# Tuning a nanobody against bacterioferritin

Bacterioferritin is a bacterial iron-storage protein. The site in question lies mostly on its helices and mixes hydrophobic and charged side chains. The binder is a 120-residue nanobody.

Target: MRGHQEVVEALNAILSAELAAINQYYVHYKMCENWGYSKLAGKKREESLEEMRDADHLIERILFLGGVPNMQRMNPVCVGEDPIEQHRLDLEMELEATKRLNEAIRLSHENGDNGTRHLLEEMLESEESSVDWLEAQLGIVEKIGEAAYLAEQM

Starting nanobody: QVQLQESGGGLVQAGGSLRLSCAASGSSVSKYMMDWDRQAPGKQRELVATIMPSGFIFYADSVKGRFTISRDNAKNTVYLQMNSLKPEDTAVYYCNAQETGRGGERESYWGQGTQVTVSS

Modelled complex:
Amino acid sequence: MRGHQEVVEALNAILSAELAAINQYYVHYKMCENWGYSKLAGKKREESLEEMRDADHLIERILFLGGVPNMQRMNPVCVGEDPIEQHRLDLEMELEATKRLNEAIRLSHENGDNGTRHLLEEMLESEESSVDWLEAQLGIVEKIGEAAYLAEQM
Amino acid sequence: QVQLQESGGGLVQAGGSLRLSCAASGSSVSKYMMDWDRQAPGKQRELVATIMPSGFIFYADSVKGRFTISRDNAKNTVYLQMNSLKPEDTAVYYCNAQETGRGGERESYWGQGTQVTVSS
């Protein structure tokens, strides 16, 4: 099926962000594991795997629309030097993802591409769940302090 | 449901190569997120490589440039080509198939594992 050029371009822009997210969460997972924060490591690992699944669905959708997936462009990966900075950087990445997804959802609707709209809405729900979790973590850190928070993450 | 059987493990000297195979039955490997994981003694299981239905591939940093995951749909088999092996690669290697659908509970299927031992 041939899709609209601007929808395909939007999907490739999202793919570029997803590729960065896979790597950012993966590195944060390995860093938390190395520091002994097993609970954080497990969560970051699961986030990286979810981004891999999202990238896979985007590639399949781009191909279905007659586009070419761009696997050579990746948004910047931002690595935090401690778990709190990691949460802040991951939250910034997720918030930008929600903005990008909402714009692509609007564009898909305007072009009558409800199949893409549906995919992107499901991805948006997943990204919003990640935002909610990260905001909750940073809120806990603010209330009990970093040392107490990290002691619970072992 | 898919059933997985790993093979190709063994004892090899550092710098050597091995190819692991994961033969599947009951369903096509092309429909799953197919992983190779490994578990060294006293360590937690870690992801080594993934191949997705679309052909998207991910490698753990520790194996990039040395390991290659591939899929042969005609043989319903996933491979892990392991080159430039190091003693640190010593582990039981597991094949995993996981559904890629939307959230909720995703079924995951594991093989029994194959031992890889790299001697110095």

Every structure here is computed, and every verdict on binding is a prediction from a modeled interface, with nothing measured. Numbering is sequential along each chain and follows no antibody scheme. Each variant is made from the best design so far, the parent, and compared with it.

## 1. Position 98

Can you tell me whether Q to W at position 98 improves affinity?

Prediction: No, affinity drops sharply.

In the parent, Q98 in CDR3 hydrogen-bonds to target R53. The variant has no reliable pose. Tryptophan is bulky and lacks glutamine's carbonyl acceptor, so it probably suits this spot poorly.

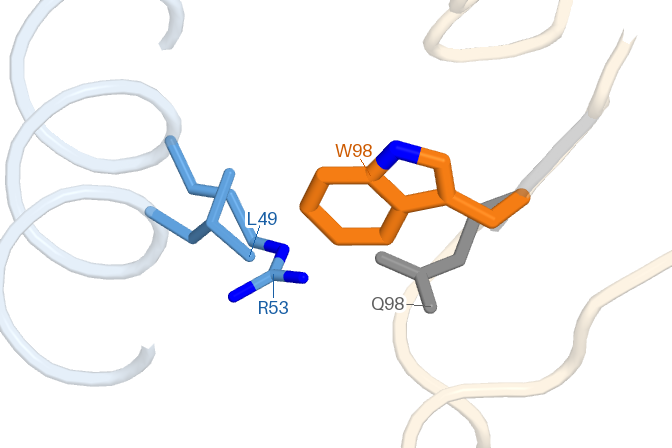
Q to W at position 98, overlaid on the parent's pose near target L49 and R53, with the old side chain gray, the new one orange and target residues blue. In every panel, a dashed line is a polar contact in that particular model; the description keeps to bonds found in a majority of the models.

## 2. Position 102

Is binding enhanced by R to I at position 102?

Prediction: Yes, greatly enhanced.

R102 in CDR3 lies against target E122 and forms a salt bridge with it. Isoleucine gives up that bridge but nestles against target H57, E122 and M123. Nonpolar packing seems to be worth more here than the charge pair. This variant becomes the parent.

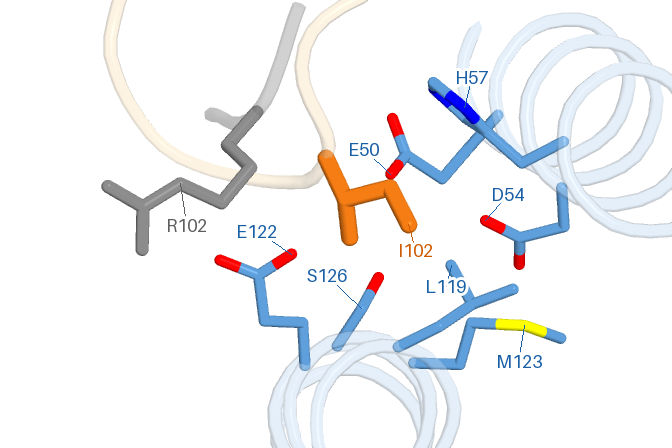
R to I at position 102, with target H57, E122 and M123.

## 3. Positions 33, 55 and 56

Do M to F at position 33, G to D at position 55 and F to T at position 56 improve complementarity?

Prediction: No, binding worsens greatly.

In the parent, M33 in CDR1 rests on target L49, M52 and R53. In CDR2, G55 grazes target D56, while F56 sits in a hydrophobic patch of target L19, I22, M52, I59 and M71.

The variant docks differently: F33 meets target E103 and R106, T56 meets target L107, and D55 finds no lasting partner. Losing the aromatic ring or bringing an acid near target D56 could be responsible, but the mutations cannot be separated.

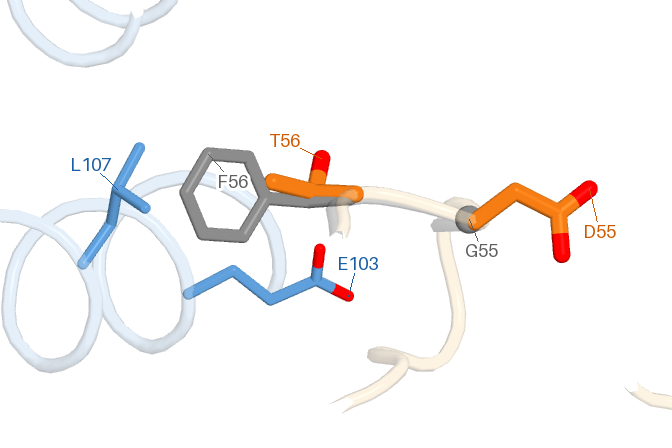
F to T at position 56 and G to D at position 55, with the parent overlaid on the new pose near target E103 and L107.

## 4. Positions 52, 98 and 103

How do M to F at position 52, Q to I at position 98 and G to D at position 103 change affinity?

Prediction: They probably lower it a great deal.

The parent's M52, in CDR2, leans on target R53 and D56. Its Q98 bonds to target R53, and its G103 brushes target E50. No trustworthy pose emerges for the variant. Crowding, a lost hydrogen bond and repulsion between acids are all possible causes.

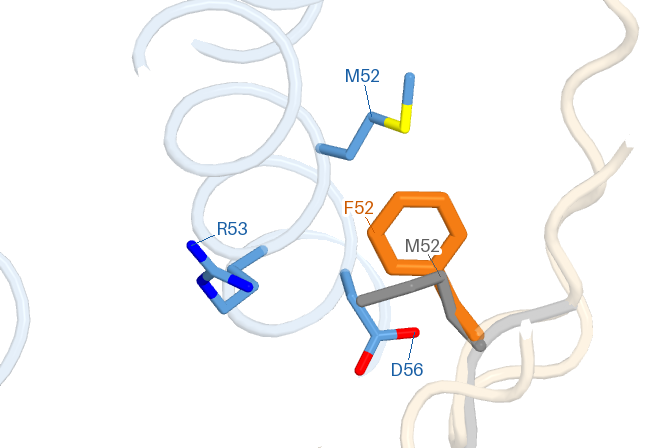
M to F at position 52, overlaid on the parent's pose near target M52, R53 and D56.

## 5. Position 53

I need a binder at least as good as the parent. Does P to Y at position 53 clear that bar?

Prediction: No, it falls far short.

P53 in CDR2 only skims target D56 and E60, so its contacts hardly explain why the variant fails to dock convincingly. Proline may hold the loop in shape, or tyrosine may be too large.

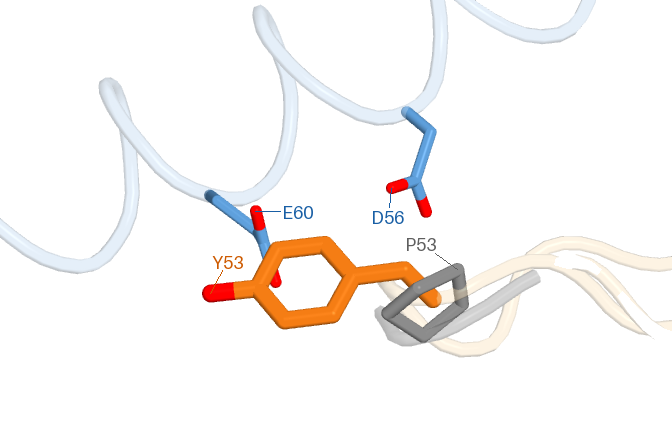
P to Y at position 53, overlaid on the parent's pose near target D56 and E60.

## 6. Position 52

Does M to K at position 52 improve affinity?

Prediction: No, affinity drops steeply.

Binder M52 touches target R53 and D56. Lysine could in principle pair with the aspartate, yet the variant has no dependable pose. A long, charged side chain may be hard to fit so close to the arginine.

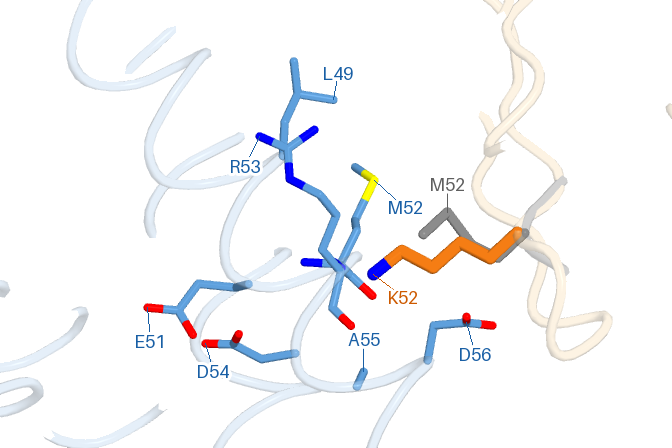
M to K at position 52, overlaid on the parent's pose near target R53 and D56.

## 7. Positions 100, 101 and 106

Is binding enhanced by T to K at position 100, G to T at position 101 and R to W at position 106?

Prediction: No, greatly diminished.

All three lie in CDR3. In the parent, T100 makes a backbone hydrogen bond with target H57, and G101 lightly touches target R53 and H57. R106 forms a salt bridge with target E50 while pressing against the like-charged R53. The variant's placement is uncertain. Each mutation adds bulk that might disturb the loop, but none can be singled out.

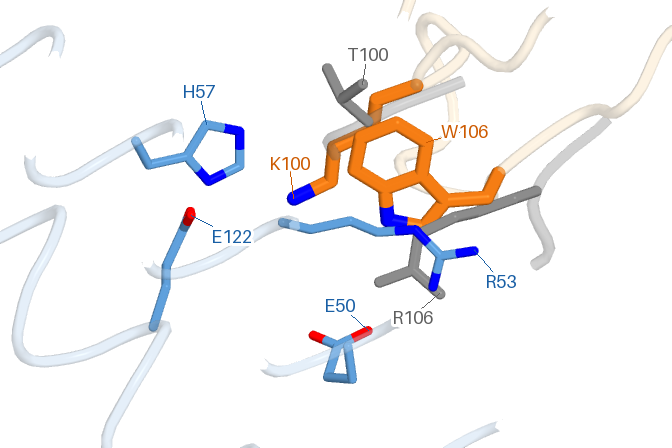
R to W at position 106 and T to K at position 100, with target E50, R53, H57 and E122.

## 8. Position 56

Does F to Q at position 56 improve complementarity?

Prediction: No, binding becomes much worse.

Binder F56 covers the target's hydrophobic patch around L19, I22 and I59. With glutamine, no clear pose remains. A polar amide is presumably a poor substitute for a ring among these greasy side chains.

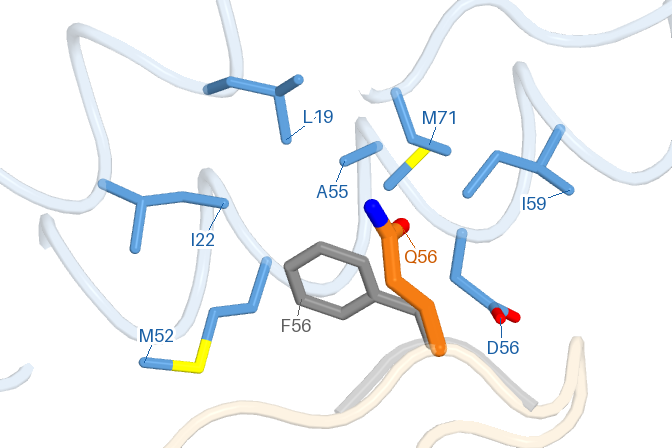
F to Q at position 56, overlaid on the parent's pose near target L19, I22, M52, I59 and M71.

## 9. Position 58

How does F to V at position 58 change affinity?

Prediction: It probably lowers it substantially.

F58 in CDR2 lies against target I22, Y26 and M52, next to the patch under F56. The variant cannot be placed with confidence. Valine is hydrophobic too, but likely too short to span these residues.

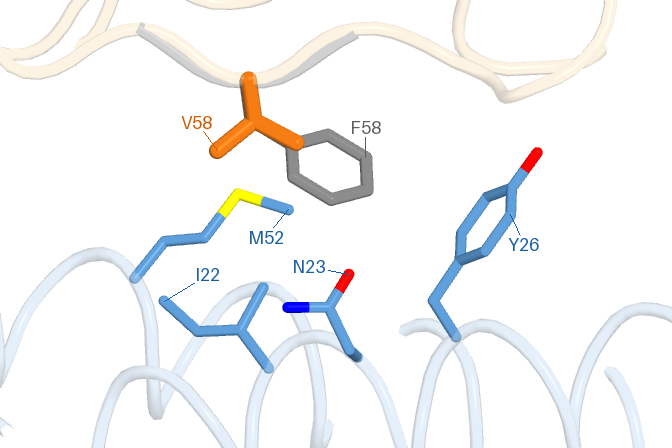
F to V at position 58, overlaid on the parent's pose near target I22, Y26 and M52.

## 10. Position 102

Does I to V at position 102 at least match the parent?

Prediction: No, it falls well short.

Valine keeps isoleucine's contacts with target H57 and E122 but no longer reaches M123. Arginine also lacked that contact, which suggests that reaching the methionine is what matters here.

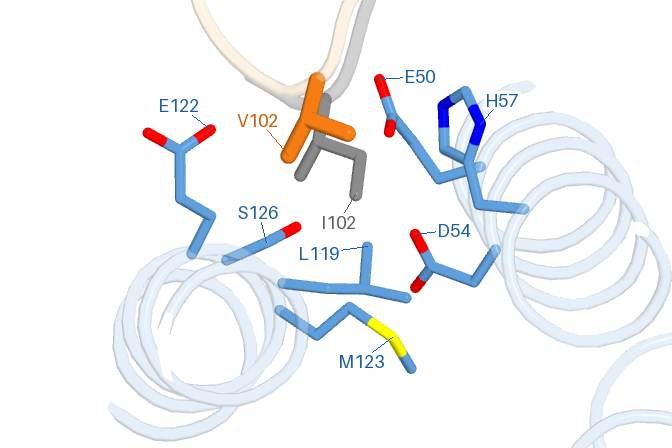
I to V at position 102, with target H57, E122 and M123.

## 11. Position 100

Can you tell me whether T to P at position 100 improves affinity?

Prediction: No, affinity drops markedly.

Proline has no backbone NH and restricts the loop's shape. The position's backbone hydrogen bond with target H57 fades to a glancing touch. Binder G101 takes over that bond and I102 picks up target L119, but binder R106 loses its salt bridge with target E50. The rearrangement apparently costs more than it returns.

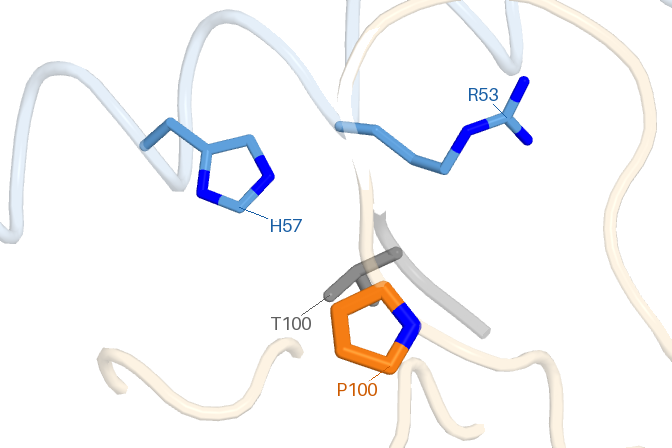
T to P at position 100, with target R53 and H57.

## 12. Position 56

Is binding enhanced by F to L at position 56?

Prediction: No, diminished.

Leucine touches target A55 and I59, giving up phenylalanine's contacts with L19, I22, M52 and M71. Binder T50 also loses touch with target M52. The predicted loss is milder than with glutamine, suggesting that hydrophobic character helps but the ring is needed to cover the patch.

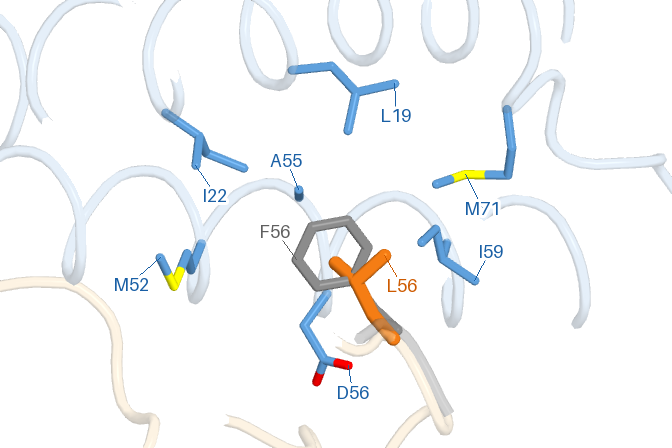
F to L at position 56, with target L19, I22, M52, A55, I59 and M71.

## 13. Position 52

Does M to A at position 52 improve complementarity?

Prediction: Yes, binding improves.

Alanine keeps methionine's contact with target D56 and drops the one with R53. Lost contact does not itself explain a gain, but the space may be tight, which would also fit the poor results with lysine and the phenylalanine-containing variant. A52 is carried forward.

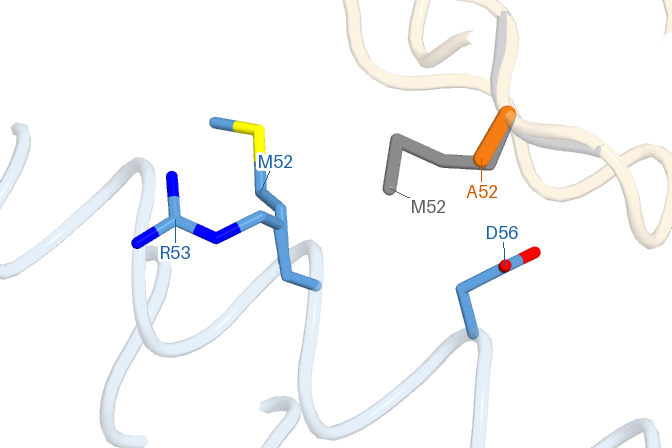
M to A at position 52, with target M52, R53 and D56.

## 14. Position 35

How does D to E at position 35 change affinity?

Prediction: It probably raises it.

D35, assigned here to CDR1, only just reaches target L49. Glutamate forms a salt bridge with target R45, which also pairs with framework D37. The extra methylene seems to bring the same charge within range. E35 joins the parent.

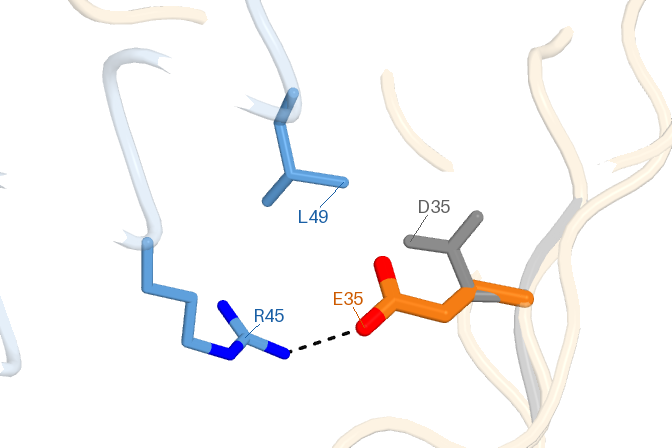
D to E at position 35, with target R45 and L49.

## 15. Position 33

I need a binder at least as good as the parent. Does M to L at position 33 clear that bar?

Prediction: Yes, it roughly matches it.

Methionine rests on target L49, M52 and R53, whereas leucine merely brushes L49 and R53. That packing apparently contributes little. With no predicted gain, the parent keeps M33.

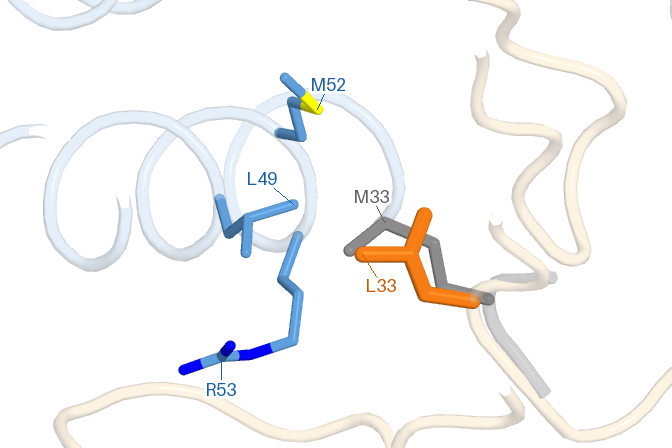
M to L at position 33, with target L49, M52 and R53.

## 16. Positions 33, 99 and 106

Do M to L at position 33, E to D at position 99 and R to H at position 106 improve affinity?

Prediction: Yes, affinity improves.

L33 retains only target R53 from methionine's contacts. In CDR3, D99 makes a backbone hydrogen bond with R53, which E99 scarcely touched. In this parent, binder R106 has no salt bridge with target E50 and sits against the like-charged R53. Histidine, mostly neutral, stays against R53 and hydrogen-bonds to both.

Since L33 alone made little difference, the gain probably involves D99, H106 or both, perhaps through relief of charge repulsion. All three mutations are kept.

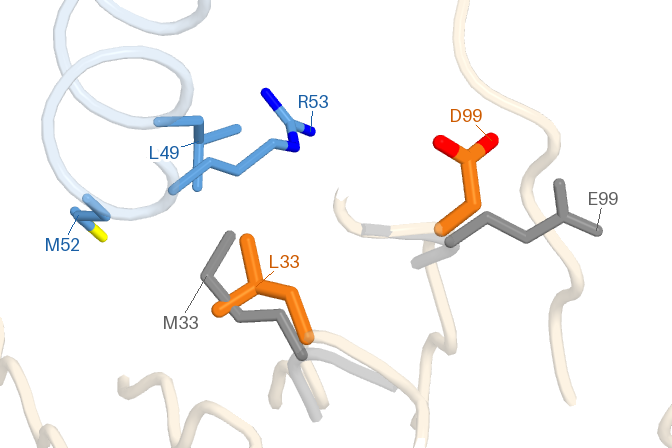
M to L at position 33 and E to D at position 99, with target L49, M52 and R53.

## What the target wants

The best design is variant 16, which carries L33, E35, A52, D99, I102 and H106. It is predicted to bind far better than the starting nanobody, with a confidently modeled interface.

Final nanobody: QVQLQESGGGLVQAGGSLRLSCAASGSSVSKYLMEWDRQAPGKQRELVATIAPSGFIFYADSVKGRFTISRDNAKNTVYLQMNSLKPEDTAVYYCNAQDTGIGGEHESYWGQGTQVTVSS

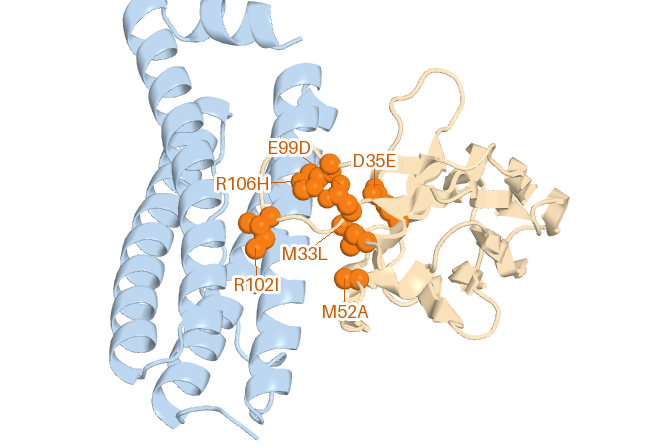
The final complex, with the target pale blue, the binder pale orange and the mutated side chains as orange spheres.

The predictions favor aromatic rings at binder positions 56 and 58, covering the hydrophobic surface around target I22, Y26, M52 and I59. Position 102 does best with a nonpolar side chain long enough to reach target M123, and position 52 with a small one beside target D56.

Around that packing, the favored design pairs acids with target bases: E35 and D37 with R45, and framework E46 with K30. Hydrogen bonds link binder S54 to target D56, Q98 and D99 to R53, T100 to H57, and H106 to E50 and R53.

The predictions argue against shrinking F56, F58 or I102, putting lysine at 52 or proline at 100, and replacing P53 or Q98 with a bulky aromatic.